Q: The target is the FAD assembly factor SdhE from Alphaproteobacteria: MAEAETGLDARRKRLIFRAWHRGTRETDLILGRFADAHVAEFSDADMADFERLLDVPDPDIFVWVTGAGPVPKEDVSPVVERLIAFHHQVR

The starting binder is a nanobody, numbered sequentially along its chain: QLQLVESGGGLVQAGGSMRLSCAASRNIADDMMGWHRQAPGKQRELVAKIIYDYTKYADSVKGRFTISRDNTKNTVYLQMNSLKVEDTAVYYCAALDYSTEEDYWGQGTQVTVSS

The predicted pose of the binder on its target:
């Protein structure tokens, strides 16, 4: 397990970087901690879903993870559902 | 445009402790900073990283090593306790940019753990 992050390919490293560099502490922690926990084990489909999620504006992500509004049908994915669940677990 | 200078390495007996320091040439409060190490014949591996109050450790060092930083001094630390011979490596401080080859690295500091 110690070498998992050492052996990450460029695509996964880029996803982790993008997740941590949203521009605010709160958004960085929401997406970055999720990426650190899961990106190493993403399938190709999960990575594509996460790339799309990282293009979503931060206010929309906040609405979804806080439950203030629903995820639009076109944005639903297993990765988004896991992000919401992860956020509720780690607060 | 970022220079990183490691210090604090040397020879230590197994079971001992050592603290590494990494001085940065600019403010690093919002940067993801990390310590990596490379033993002879092995790939460079992440040991610990820090951003804000979040830290993550390689499994092999968890519970023994602590990464921290002092933003007033633009300095990152790695406290290494309960050192083992397998911790022998060159340790590098880095500002981590996983998306490009523009990661910034120090020159490294040798840590040698003798039995």
């Amino acid at each position: 397990m110690a070498e998992a992050e050492t052996g990450l390919d460029a695509r996964r490293k880029r996803l982790i970087f993008r997740a941590w560099h949203r521009g605010t502490r709160e958004t960085d922690l929401i997406l970055g901690r999720f990426a650190d926990a899961h990106v190493a084990e993403f399938s190709d489909a999960d990575m594509a879903d996460f790339e799309r999620l990282l293009d979503v504006p931060d206010p929309d992500i906040f609405v979804w993870v806080t439950g203030a509004g629903p995820v639009p049908k076109e944005d639903v994915s297993p990765v988004v559902e896991r992000l919401i669940a992860f956020h509720h677990q780690v607060r | 445009q970022l220079q990183l200078v490691e210090s604090g390495g040397g020879l230590v007996q197994a079971g001992g402790s050592m603290r590494l320091s990494c001085a940065a040439s600019r403010n690093i409060a919002d940067d993801m900073m990390g310590w990596h190490r490379q033993a002879p014949g092995k790939q460079r591996e992440l040991v610990a990283k820090i951003i804000y109050d979040y830290t993550k450790y390689a499994d092999s060092v968890k519970g023994r090593f602590t990464i921290s930083r002092d933003n007033t001094k633009n300095t990152v630390y790695l406290q290494m306790n309960s050192l083992k011979v397998e911790d022998t490596a060159v340790y590098y401080c880095a500002a981590l940019d996983y998306s490009t080859e523009e990661d910034y690295w120090g020159q490294g500091t040798q840590v040698t753990v003798s039995s």

A: The structures and effects discussed here are computed predictions, so real binding may differ.

Q: Does the variant with K56→E and D97→S outperform the starting binder?

A: No, it is predicted to underperform. Binder K56, in CDR2, forms a salt bridge with target E5 and hydrogen-bonds to the backbone of target D36, while D97, in CDR3, rests against target F17. The variant cannot be placed reliably. Glutamate facing two acids is a plausible cause, though the mutations are not separated.

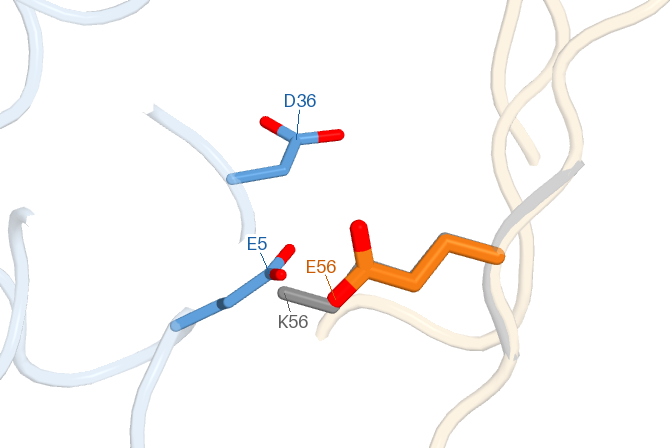
K56→E overlaid on the earlier pose near target E5 and D36, with the old side chain gray, the new one orange and target residues blue. Here and below, any dashes link polar atoms that lie close in one sampled model; the text goes by what most predictions agree on, which may be fewer bonds.

Q: Does L96→E improve affinity?

A: Yes, predicted affinity improves, and this becomes the parent sequence. Leucine in CDR3 only grazes target F17, whereas glutamate lies against target M1, F17 and H21 and hydrogen-bonds to H21. The pose shifts: binder Y98 leaves target K13 and gains hydrogen bonds to target D28 and the G23 backbone, while binder D97 and S99 leave F17.

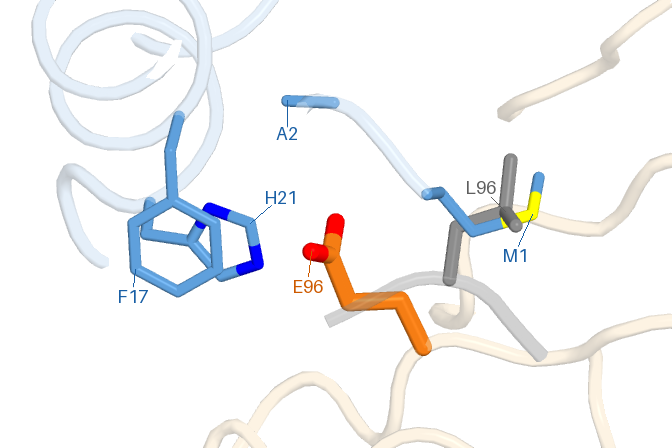
L96→E with target M1, A2, F17 and H21, the old binder overlaid on the new pose.

Q: Could Y54→T give a tighter hold?

A: No, the predicted hold is far looser. This CDR2 tyrosine sits against target W20, R33 and D36 and hydrogen-bonds to D36. Threonine is probably too short to span them, and no dependable pose emerges.

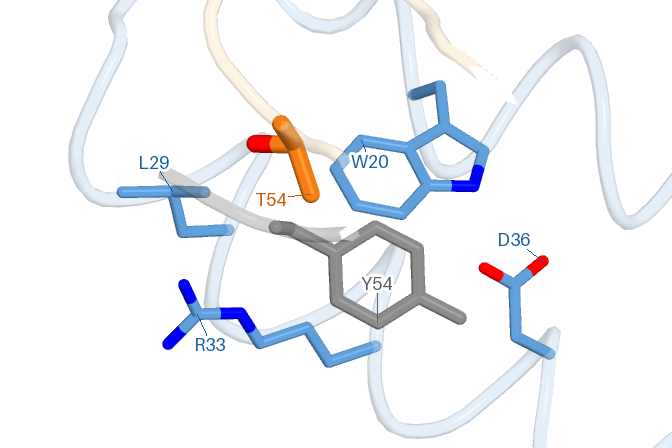
Y54→T with target W20, L29, R33 and D36.

Q: Is M33→L with I51→F enhancing, neutral or detrimental for affinity?

A: Detrimental, in the prediction. Binder position 33, in CDR1, hardly reaches target M1 either way. In CDR2, F51 keeps isoleucine's contact with target W20 and adds L29, but binder Y52 loses both L29 and its hydrogen bond to target D28. The larger ring may displace its neighbor, at a cost that a new contact between binder E101 and target H21 does not offset.

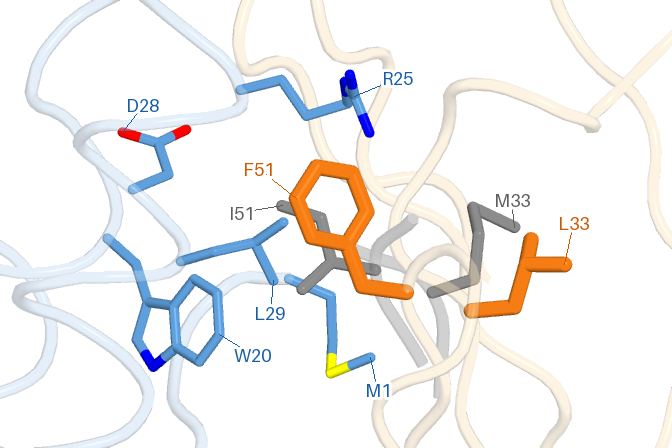
I51→F and M33→L with target M1, W20, R25, D28 and L29.

Q: Does the Y98→I variant bind more tightly or more loosely than the parent sequence?

A: It is expected to bind far more loosely, and its placement is uncertain. Binder Y98 touches target H21 and hydrogen-bonds to target D28 and the G23 backbone. Isoleucine's purely hydrocarbon side chain may be a poor match for this polar patch.

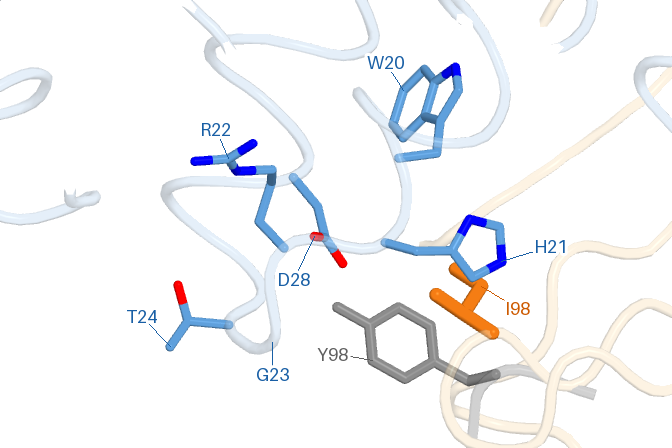
Y98→I overlaid on the earlier pose near target H21, G23 and D28.

Q: Is it correct that Y98→D with T100→S outperforms the parent sequence?

A: Yes, it is predicted to, and both mutations carry forward. Binder D98 gives up target G23 and D28 but hydrogen-bonds to H21, and binder E96 gains a bond to the backbone of target A2. Position 100, also in CDR3, has no lasting contact before or after. The new bonds may explain the gain, but neither mutation can be credited alone.

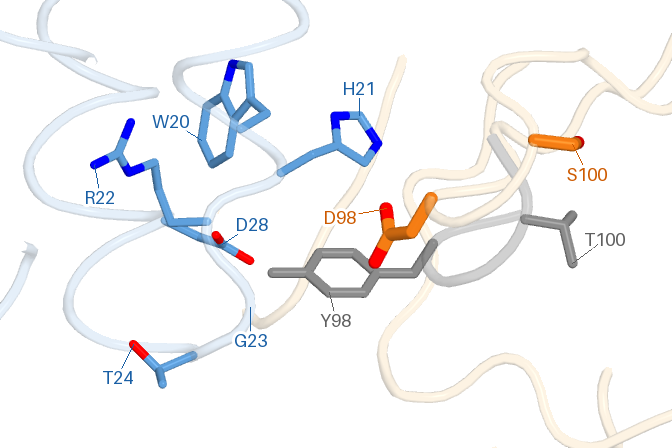
Y98→D and T100→S with target H21, G23 and D28.

Q: Does E96→Y raise affinity?

A: No, predicted affinity drops sharply. Binder E96 hydrogen-bonds to target H21 and the backbone of M1 and A2, while tyrosine merely brushes F17. The pose shifts, bringing binder D98 onto F17, taking binder M32 and A94 off M1, and breaking the salt bridge from binder K49 to target E5. The ring seems unable to replace the carboxylate as a hydrogen-bond acceptor.

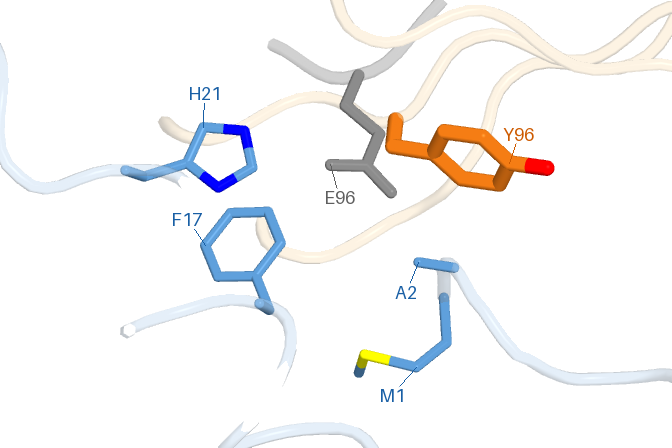
E96→Y with target M1, A2, F17 and H21.

Q: Could M32→I with E96→F tighten the hold?

A: No, the modelled hold is much looser, with no trustworthy pose. In the parent sequence, M32 of CDR1 lies against target M1 and W20. Phenylalanine cannot make glutamate's side-chain hydrogen bonds, which fits the tyrosine result, although M32→I may also contribute.

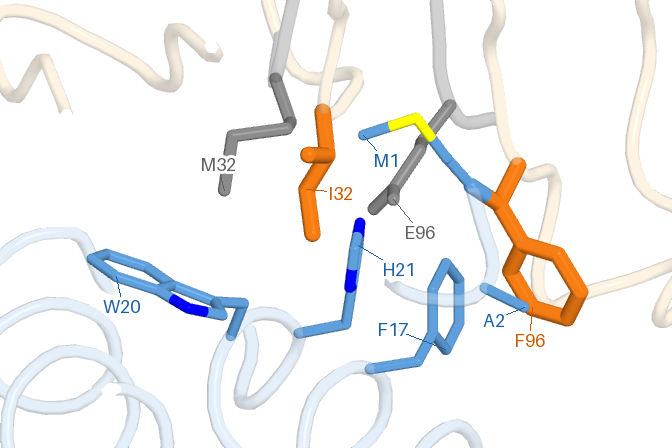
E96→F and M32→I with target M1, A2, F17, W20 and H21.

Q: How would you classify the effect of Y54→H on affinity?

A: Strongly detrimental, by prediction, and the binder finds no clear position. Histidine is aromatic and can hydrogen-bond, but its shorter reach probably cannot cover target W20 and R33 while also bonding to D36.

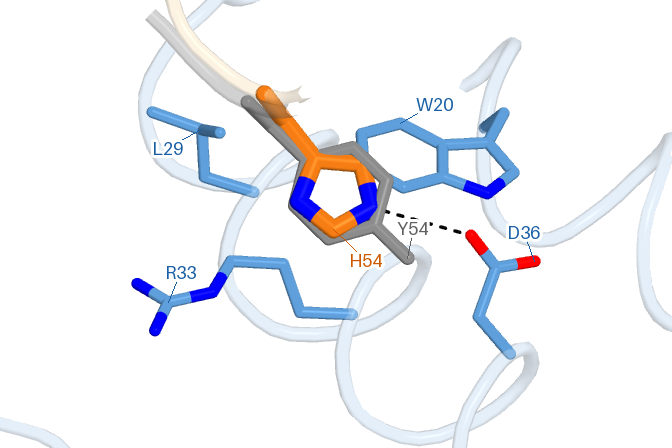
Y54→H with target W20, L29, R33 and D36.

Q: Does E96→L make binding tighter or looser?

A: Far looser, as computed. Restoring leucine keeps contact with target F17 but forfeits the hydrogen bonds to M1, A2 and H21, and binder A94 also leaves M1. This again suggests that hydrophobic contact alone is insufficient here.

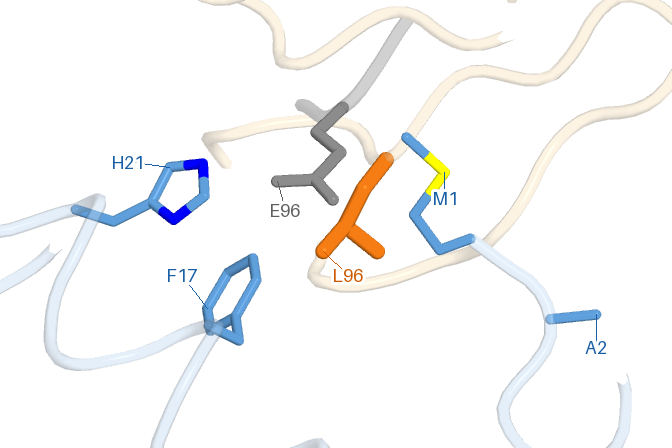
E96→L with target M1, A2, F17 and H21.

Q: Does K56→Y with D98→F outperform the parent sequence?

A: No, it is predicted to fall far short, and cannot be positioned with confidence. Binder K56 hydrogen-bonds to the backbone of target D36, and binder D98 to target H21. Bulky rings could disrupt either link, and their effects cannot be told apart.

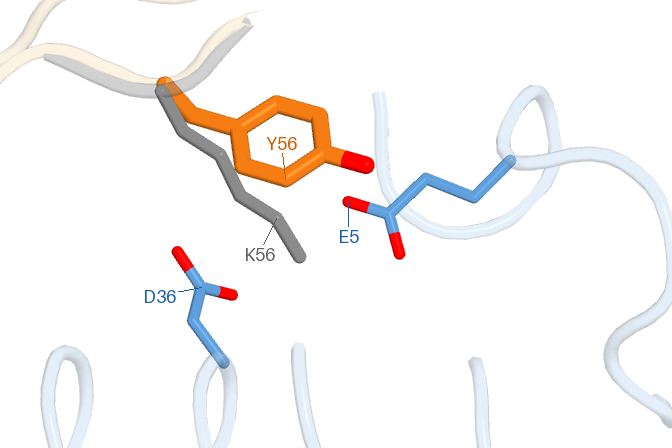
K56→Y overlaid on the earlier pose near target E5 and D36.

Q: Does affinity improve with D103→R?

A: No, predicted affinity is steady, so the parent sequence stays. Binder D103, in CDR3, hydrogen-bonds to the backbone of target M1 but sits near the like-charged target E3. Arginine makes no stable contact, and binder M32, A94 and E96 lose their packing against M1. Relief of repulsion may balance those losses.

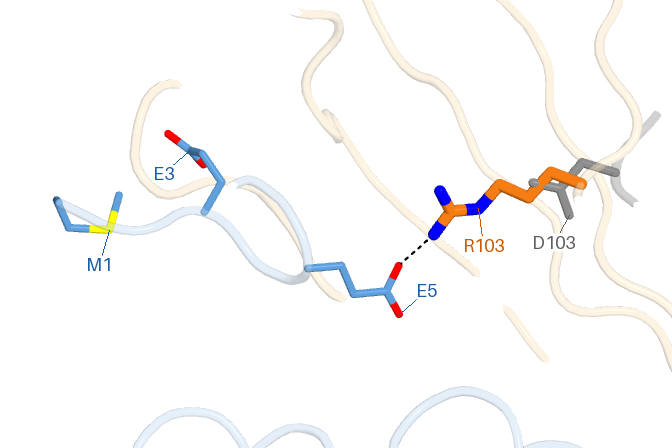
D103→R with target M1, E3 and E5.

Q: Could D98→T strengthen the hold?

A: No, the expected hold stays similar, and D98 is retained. Threonine still touches target H21 without aspartate's hydrogen bond, suggesting that a small polar residue can manage without it.

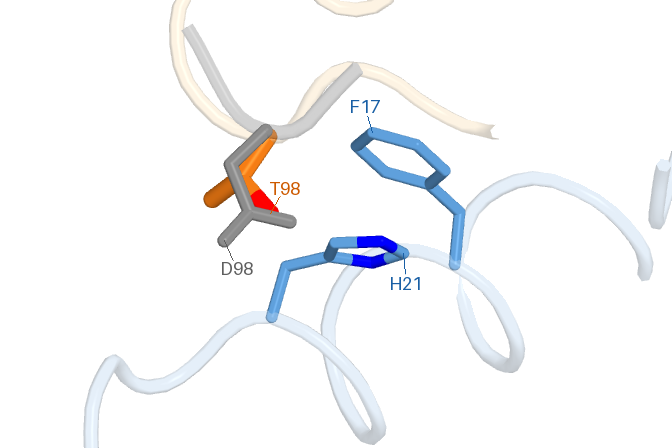
D98→T with target F17 and H21.

Q: Is Y54→R enhancing, neutral or detrimental?

A: It is predicted to be severely detrimental, leaving no reliable pose. Arginine could in principle pair with target D36, but it offers W20 no aromatic ring and brings positive charge near target R33, which may explain the loss.

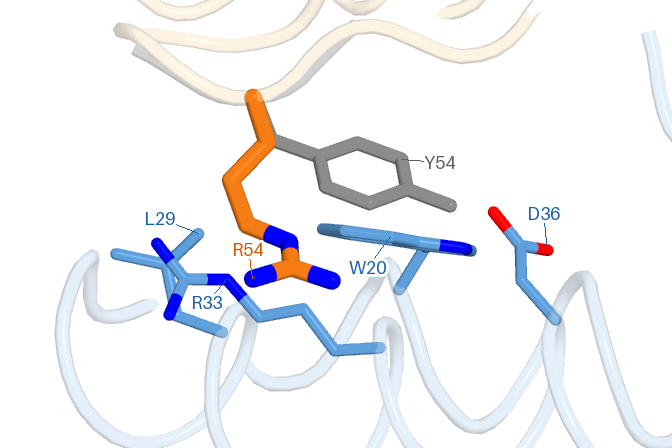
Y54→R overlaid on the earlier pose near target W20, L29, R33 and D36.

Q: Does the E101→V variant bind more tightly or more loosely?

A: Neither; it is predicted to bind about as well, and is not kept. Binder E101, in CDR3, forms a salt bridge with target R14 and leans on F17, whereas valine scarcely reaches either. Binder K49 also loses target E5, and binder M32 and A94 lose target M1. The contacts do not explain why this costs so little.

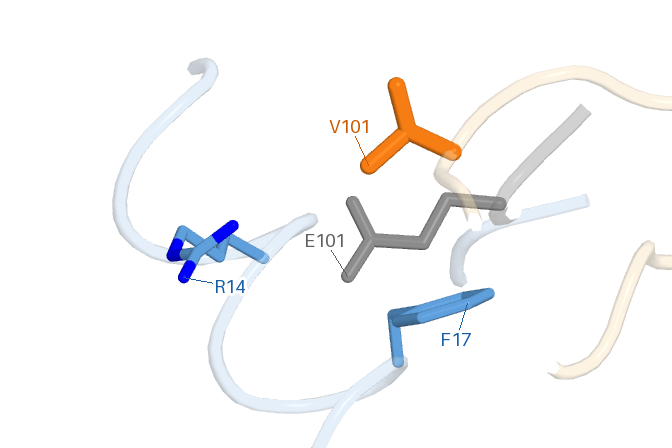
E101→V with target R14 and F17.

Q: Is it correct that S99→D outperforms the parent sequence?

A: Yes, it does in the prediction, and it is kept. Neither residue at this CDR3 position touches the target consistently. Binder M32 and A94 lose target M1, and binder K49 loses its salt bridge to target E5, so the contacts leave the gain unexplained.

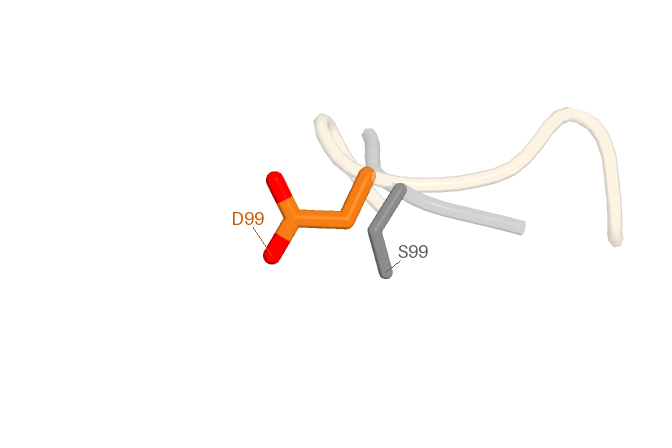
S99→D, with no target residue close enough to be drawn.

Q: Which design is best overall?

A: The one carrying L96→E, Y98→D, S99→D and T100→S. It is predicted to be far better than the start, with moderate confidence in its interface: QLQLVESGGGLVQAGGSMRLSCAASRNIADDMMGWHRQAPGKQRELVAKIIYDYTKYADSVKGRFTISRDNTKNTVYLQMNSLKVEDTAVYYCAAEDDDSEEDYWGQGTQVTVSS

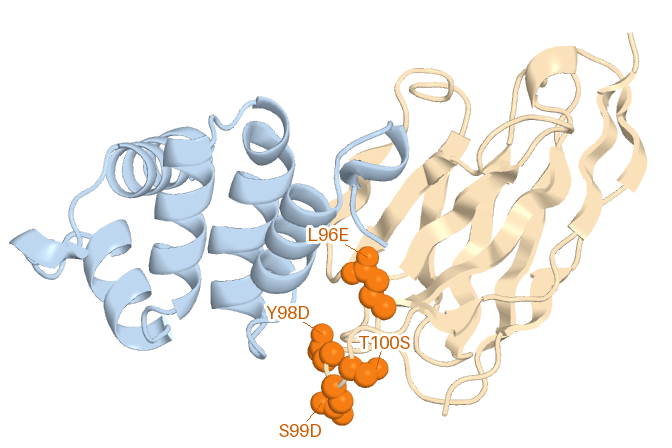
The final complex, with the target pale blue, the binder pale orange and side chains that differ from the start as orange spheres.

Q: What does this target want from a binder?

A: The predictions favor keeping CDR2 intact. Binder Y54 spans target W20, R33 and D36, and binder I51 joins M32 of CDR1 against W20. Binder Y52 hydrogen-bonds to target D28. Complementary charges surround them: binder D53 meets target R25, binder K49 meets target E3 and D36, and binder K56 bonds to the D36 backbone.

In CDR3, they favor glutamate at 96 against target F17 and H21, although its earlier hydrogen bonds are absent from the final model. They also favor a small polar residue at 98 beside H21, and aspartate at 99 without an evident partner. Positions 101 and 103 tolerate the mutations tried.

They disfavor threonine, histidine or arginine at binder position 54, leucine or aromatic rings at 96, and isoleucine at 98. Replacing K56 or enlarging I51 also looks unfavorable, though that evidence comes only from paired mutations.